# Minibinder design against a Fimbriiglobus ruber monooxygenase

The target was an antibiotic biosynthesis monooxygenase from Fimbriiglobus ruber, possibly a single domain of the full protein.

Target sequence: MFVSGITATAEDGSIVGQGDPDAKATQALKNIEVDRHLDSHACHAEVIRYKIAEGWEPAFEDAYRQAQTYLAKLPHCLGYELTRCLKESNRYVLLIRWESVDGHMKGFRGSPAFQPFVALIAPFFKQIEEMEHYEPTGIELTKAA

Starting binder, 63 residues: STKEILAELLESLAEAIAAVRKLKRRYRRRNGGGSDSSIEKALERMEERIEELMDAVIDEMES

This is the structural model for those sequences.
């Protein structure tokens, strides 16, 4: 989906669909559906922070480079990003955006992709410092080239 | 399958160790790093035990 209809609020501060009755009605229905299913069906971000043992950073990144294939093809995974801390290069943040709690819990964990994904990352699970789930606020922007 | 159950268990253990580490950070901030309470010692033992369980699950997944 292109950004124009959804990001209209980002450019001029107006609410999405504020000049187009059909888009406004569609967005309102989506907002209502999200509110009704916030705990079980709403989008959410999974944030995992790692502190990787020094010297193991290349192996950790390689494990995720291989494991990302299982996320990339999963329809309920909306996106992911693994970032490395600039000041402490053995610290990482993984962000995974899930379409819904059911997509994460039933769609991924019940899929044939789950076990191979976990197996690749398993050696690093003890190095997880934090794991939290976040509700999107709608405040976001991605500027593409 | 058994490997799928082991993977699920390992992910559950990862959630548990993250929660334990969160509590450890909370108690260390409260005490400024100077007090060694019984709850802090229990959390350290719990963390060590969970790490041992994770090792066992990982070993079983690789066998």

The site ran from a helical stretch of the target (Arg109, Phe114, Val118, Ala122, Phe125), through a loop at Lys126 to Ile128, into a strand at Glu129 to Glu132. The binder met it with two helices. All structures and binding changes here were computational predictions, not observations. Each round mutated the incumbent, meaning the best binder so far, and was compared with it.

Round 1. Ala7 to Val, Glu8 to Thr, Glu11 to Lys and Arg21 to Glu: predicted binding deteriorated sharply versus the incumbent. The variant could not be placed reliably on the target. In the first helix, Glu11 had formed a salt bridge with target Arg109, and Arg21 had hydrogen-bonded to the target's loop backbone. Reversing either charge could have hurt, as could enlarging Ala7 against target Phe114, Gln115 and Val118.

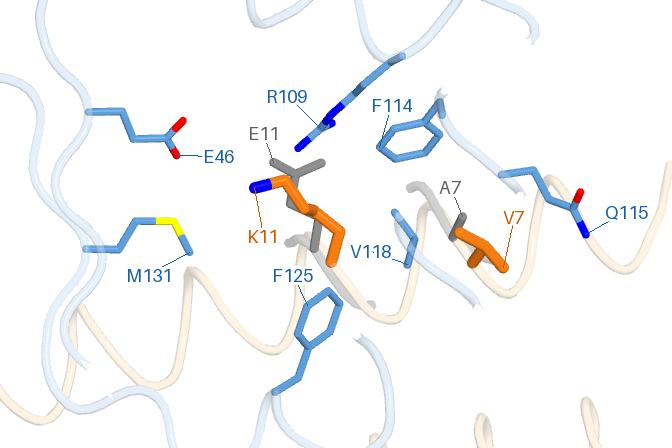
Glu11 to Lys and Ala7 to Val near target Arg109, Phe114 and Val118, with old side chains gray, new ones orange and target residues blue. The close-ups each come from a single predicted structure, whose polar contacts are dashed; some don't hold up in repeat predictions, and the text doesn't count them.

Round 2. The Glu11 to Asp mutant was classed as neutral for predicted affinity and was not kept. The shorter acid retained the salt bridge with target Arg109 and the contact with Phe114. It also escaped the like charge of target Glu46, to no evident benefit.

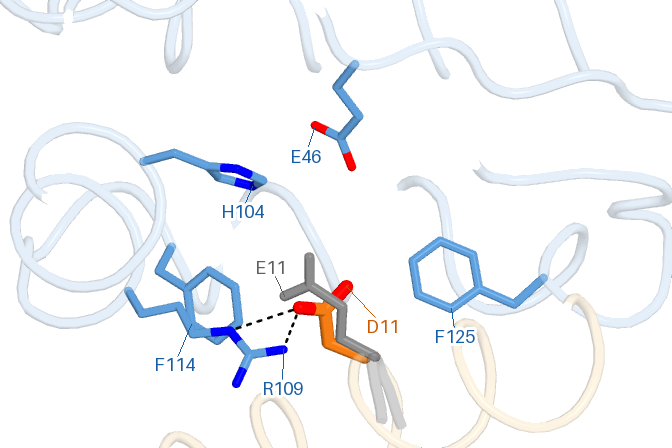
Glu11 to Asp with target Glu46, Arg109 and Phe114.

Round 3. According to the structural model, Glu51 to Met with Ile58 to Leu increased binding, and the pair was carried forward. Both lay in the second helix. Met51 rested against target Lys126, as the glutamate had, while Leu58 kept target Ala122 and added Pro123. Binder Leu10 also reached target Val118, though Glu11 lost some packing with Arg109. Broader nonpolar contact was a plausible cause, but neither mutation was tested alone.

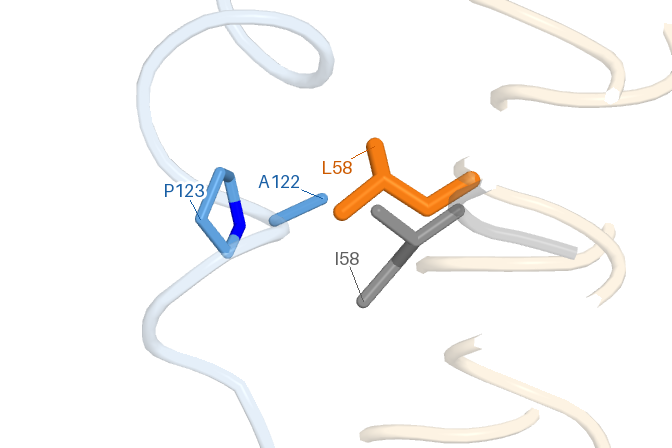
Ile58 to Leu beside target Ala122 and Pro123.

Round 4. Glu4 to Trp, Ala7 to Val, Leu10 to Glu and Met51 to Asp: computed binding fell far below the incumbent's. No dependable complex emerged. Leu10 had sat against target Val118, Ala122 and Phe125, where a charge would be costly to bury. That made Glu10 a natural suspect, although the other mutations, including the repeated Val7, could have contributed.

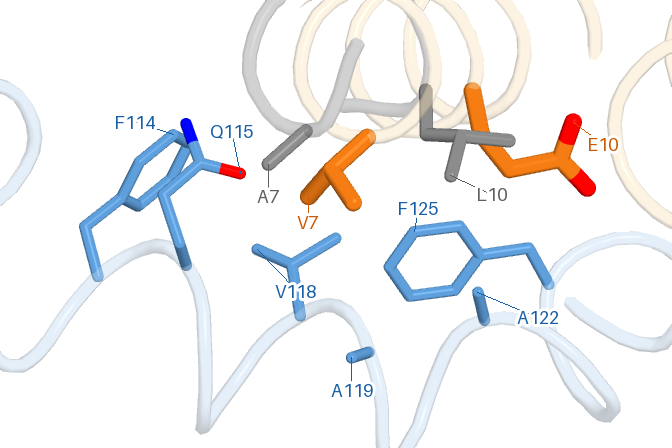
Ala7 to Val and Leu10 to Glu among target Phe114, Val118, Ala122 and Phe125.

Round 5. The Glu11 to Ile mutant was predicted to be affinity-enhancing and became the incumbent. It gave up the salt bridge with target Arg109 and the unfavorable proximity to Glu46, and nestled against Phe114, Val118 and Phe125. Since aspartate had also avoided Glu46 without helping, the gain probably came from covering this hydrophobic patch with a nonpolar side chain.

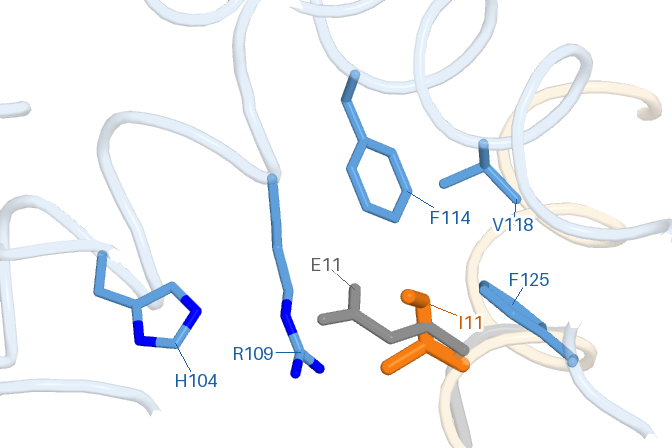
Ile replacing Glu11, with target Arg109, Phe114, Val118 and Phe125.

Round 6. In the model, Arg21 to Gln with Lys22 to Met greatly decreased binding. Arg21 had hydrogen-bonded to the backbone of target Lys126 and Ile128, whereas glutamine merely lay against Glu129. Position 22 only grazed target Glu132 before and after. The lost hydrogen bonds seemed the likelier cause, though the pair also removed positive charge beside an acidic strand.

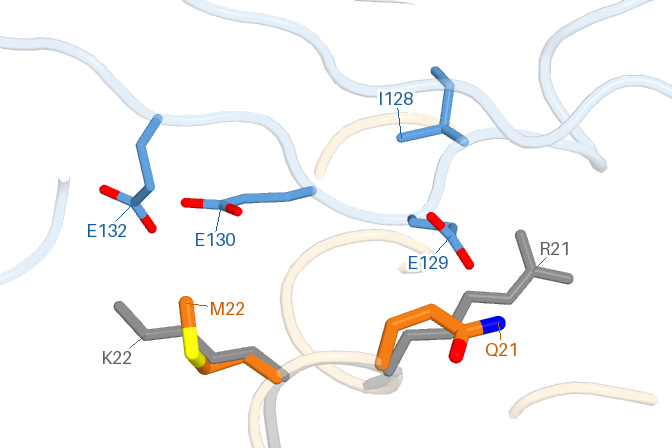
Arg21 to Gln and Lys22 to Met near target Ile128, Glu129 and Glu132, with the old binder laid onto the new pose.

Round 7. Arg25 to Phe and Leu58 to Pro: predicted binding weakened relative to the incumbent. Phenylalanine could not replace the hydrogen bond from Arg25 to the backbone of target Glu129, and proline, which tends to disrupt helices, lost target Ala122 and Pro123. Neither held a lasting contact. The binder shifted, and its Leu10 came away from target Ala122.

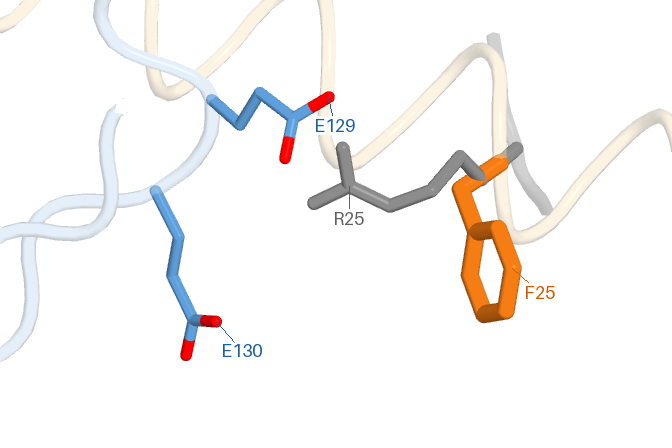
Arg25 to Phe beside target Glu129 and Glu130.

Round 8. The mutant carrying Glu15 to Asp and Asp55 to Glu was classed as lowering predicted affinity. Glu55 preserved the salt bridge with target Lys126. Asp15 lost the one Glu15 had made with target Arg109 and only brushed Met131. Giving up an interaction with little in exchange may have explained the decline.

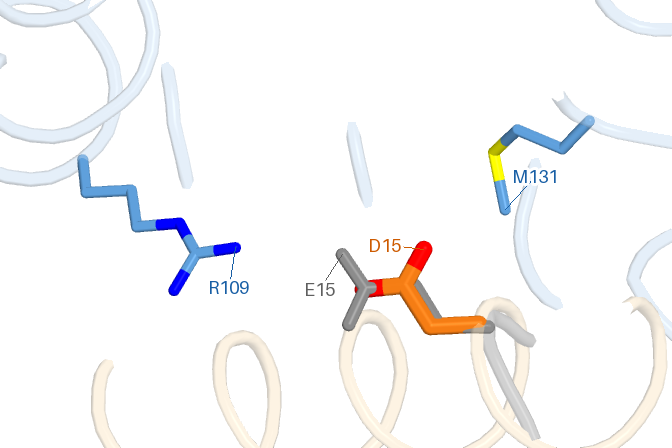
Glu15 to Asp with target Arg109 and Met131.

Round 9. According to the model, Glu8 to Gln left binding essentially unaffected, and the incumbent stayed. Both side chains leaned on target Phe114, suggesting that this contact did not depend on charge.

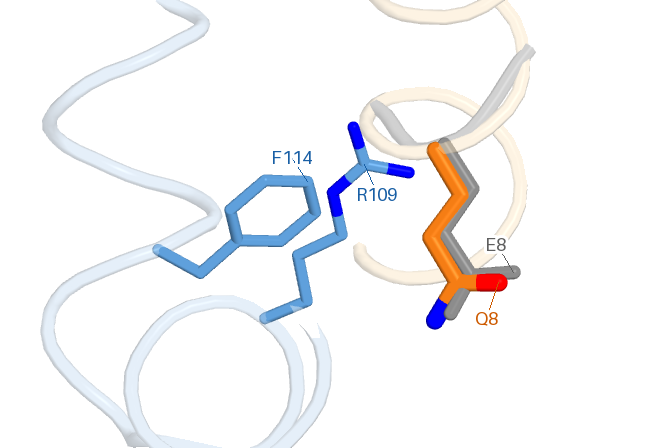
Glu8 to Gln near target Arg109 and Phe114.

Round 10. Glu8 to Lys and Leu58 to Met: computed binding held steady, and neither was adopted. Lys8 still touched target Phe114, and Met58 still covered Ala122 and Pro123. The binder moved and its Leu10 lost target Ala122, but the mutated positions appeared to tolerate these long, flexible replacements.

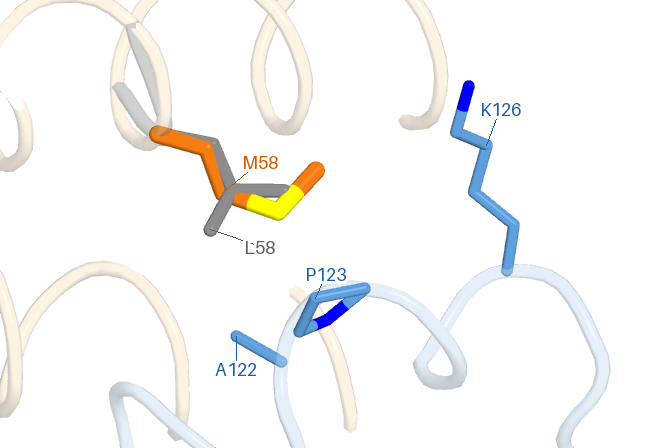
Leu58 to Met by target Ala122, Pro123 and Lys126, with the old binder overlaid on the new pose.

Round 11. The combination of Leu10 to Met and Arg21 to Glu was predicted to be affinity-reducing. Met10 kept target Ala122 and Phe125 but lost Val118. Glu21 forfeited the hydrogen bonds to the loop backbone and lay against target Glu129, another acid. Either loss could have mattered, and the contacts did not explain why the decline was milder than in round 6.

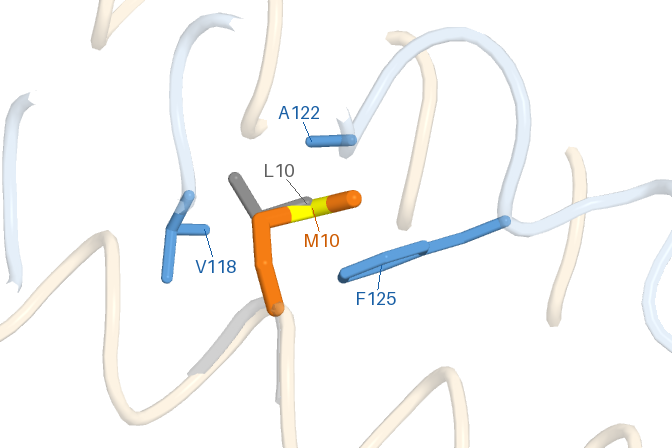
Leu10 to Met against target Val118, Ala122 and Phe125.

Round 12. Modelling indicated that Ala7 to Gln with Leu10 to Met decreased binding. Gln7 gained a hydrogen bond to the backbone of target Gln115 but left Phe114, and Met10 again missed Val118. Binder Glu4 also hydrogen-bonded to target Gln115, while binder Lys3 and Met61 lost target Gln115 and Ala119, respectively. The new polar contacts apparently did not compensate for the lost packing.

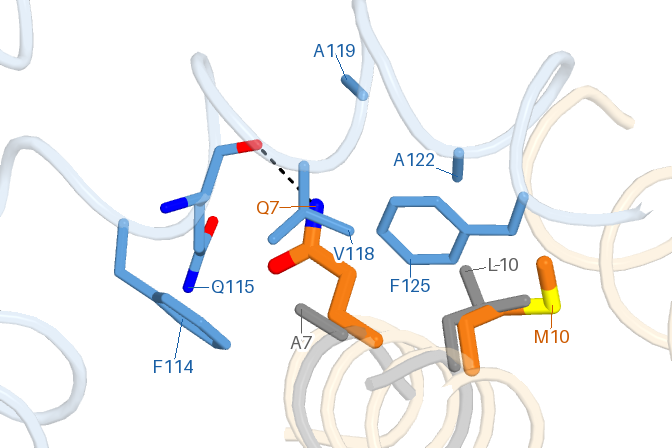
Ala7 to Gln and Leu10 to Met with target Phe114, Gln115, Val118 and Phe125.

Round 13. Ala18 to Glu: predicted binding deteriorated markedly. Alanine had fitted against target Glu130 and Met131 in the strand. Glutamate kept those contacts and added a hydrogen bond to the Met131 backbone, but the binder shifted, with its Glu15 now meeting target Met131. The added contacts did not explain the loss; extra bulk and negative charge beside an acidic strand may have been responsible.

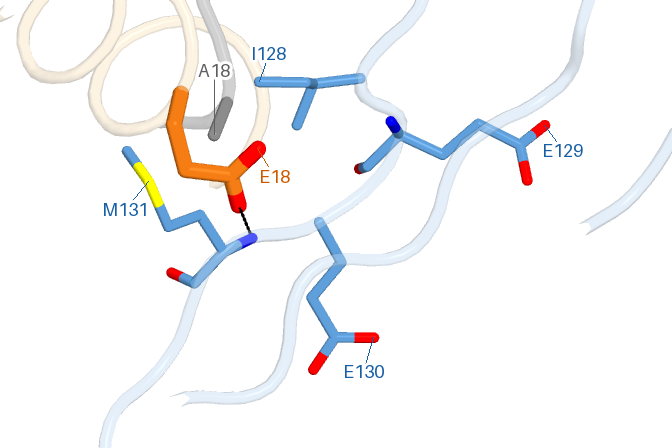
Ala18 to Glu along target Ile128, Glu129, Glu130 and Met131.

Round 14. The Glu4 to Asp mutant was affinity-neutral in the prediction and was set aside. Near the start of the first helix, either acid only skimmed target Phe114 and Gln115, so shortening it presumably put little at stake.

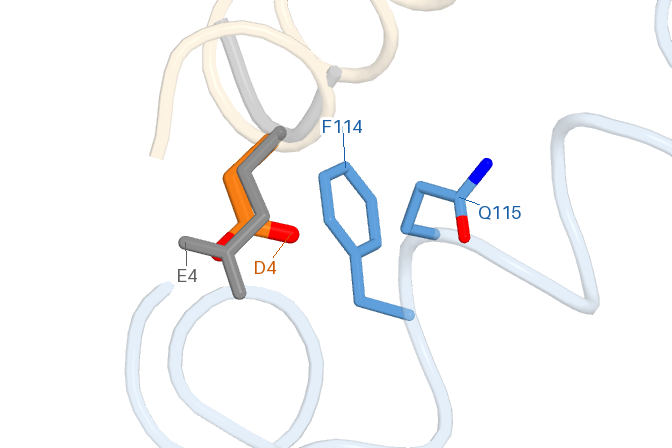
Glu4 to Asp near target Phe114 and Gln115.

Round 15. According to the model, Leu10 to Phe, Ala18 to Lys, Arg25 to Gln and Met61 to Ile together decreased binding severely. The binder's placement was too uncertain to read new contacts. Larger residues at 10 and 18 may have crowded the target's hydrophobic patch and strand. The backbone hydrogen bond from Arg25 and the contact of Met61 with target Ala119 were also at risk.

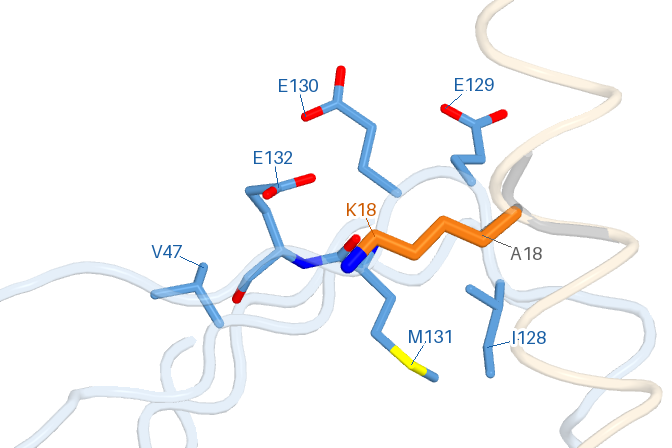
Ala18 to Lys near target Glu130, Met131 and Glu132, with the variant laid onto the earlier design's pose.

Round 16. Thr2 to Glu, Glu8 to Gln, Glu15 to Val and Met54 to Ile: predicted binding improved, and all were carried forward. Position 2 stayed clear of the target, and Gln8, neutral on its own earlier, remained on target Phe114. Ile54 kept target Lys126 but lost Phe125. Val15 traded the salt bridge with target Arg109 for nonpolar contact with Met131, which Asp15 had scarcely reached. That trade was a plausible source of the gain, but it was not isolated.

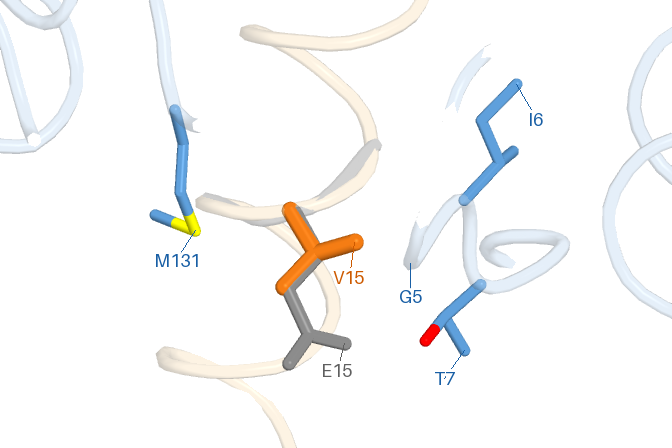
Glu15 to Val by target Thr7 and Met131, with the old binder laid onto the new pose.

Round 17. The mutant with Ala7 to Glu, Arg21 to Met, Arg29 to Met and Arg45 to Glu was classed as strongly reducing predicted affinity. The model found no trustworthy arrangement for it. Met21 could not replace the arginine's hydrogen bonds, and Glu7 would bring charge toward target Phe114 and Val118. In the second helix, Arg45 had formed a salt bridge with target Asp22, which glutamate would repel. Arg29 had made no lasting target contact.

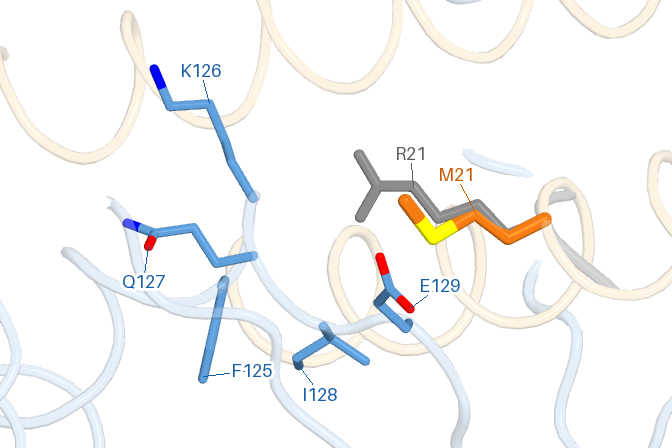
Arg21 to Met beside target Lys126, Gln127 and Ile128, with the variant overlaid on the earlier design's pose.

Round 18. In the structural model, Ser12 to Asp with Ile17 to Leu left binding about the same, and the incumbent stood. Ser12 and Ile17 had only brushed target Arg109 and Phe125, respectively. Asp12 formed a salt bridge with Arg109, Leu17 met target Lys126, and binder Gln8 hydrogen-bonded to the Arg109 backbone. The contacts did not reveal why these additions brought no gain.

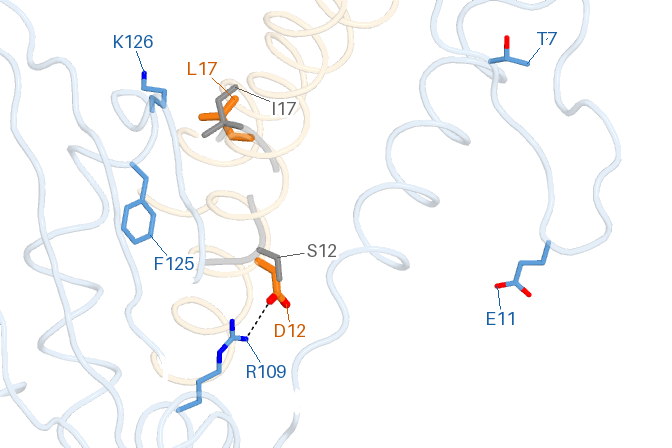
Ser12 to Asp and Ile17 to Leu with target Arg109, Phe125 and Lys126.

The best design overall came from round 16 and combined the mutations of rounds 3, 5 and 16. It was predicted to bind far better than the starting binder, with a confidently modelled interface.

Final binder: SEKEILAQLLISLAVAIAAVRKLKRRYRRRNGGGSDSSIEKALERMEERIMELIDAVLDEMES

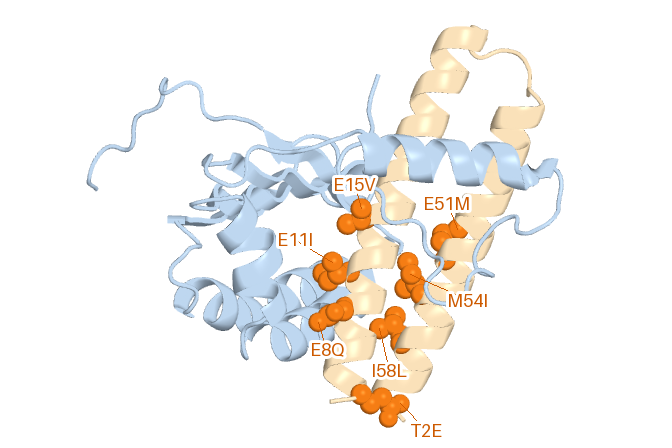
The final complex, with the target pale blue, the binder pale orange and side chains that differ from the start as orange spheres.

The predictions favored nonpolar coverage of the target's Phe114, Val118, Ala122 and Phe125, with a small Ala7, Leu10 and Ile11 on the binder. Ile11 was the only gain traced to a single mutation. Favored designs also placed Val15 and a small Ala18 against target Met131, Leu58 over Ala122 and Pro123, and Met51 and Ile54 beside Lys126. Binder Val20, Leu23, Leu43 and Met46 covered another patch at target Ala25, Leu29 and Ile32, though these positions were never varied.

Among polar contacts, the predictions favored keeping Arg21 and Arg25 on the target backbone at Lys126, Ile128 and Glu129, and an acid at binder position 55 for target Lys126. Every variant replacing either arginine fared worse, always alongside other mutations. Salt bridges with target Arg109 appeared dispensable when nonpolar contact replaced them, and binder positions 4 and 8 tolerated the polar substitutions tested alone there. The predictions argued against glutamate at binder position 18 and, less directly, against enlarging Ala7, replacing Leu10 or putting proline in the second helix.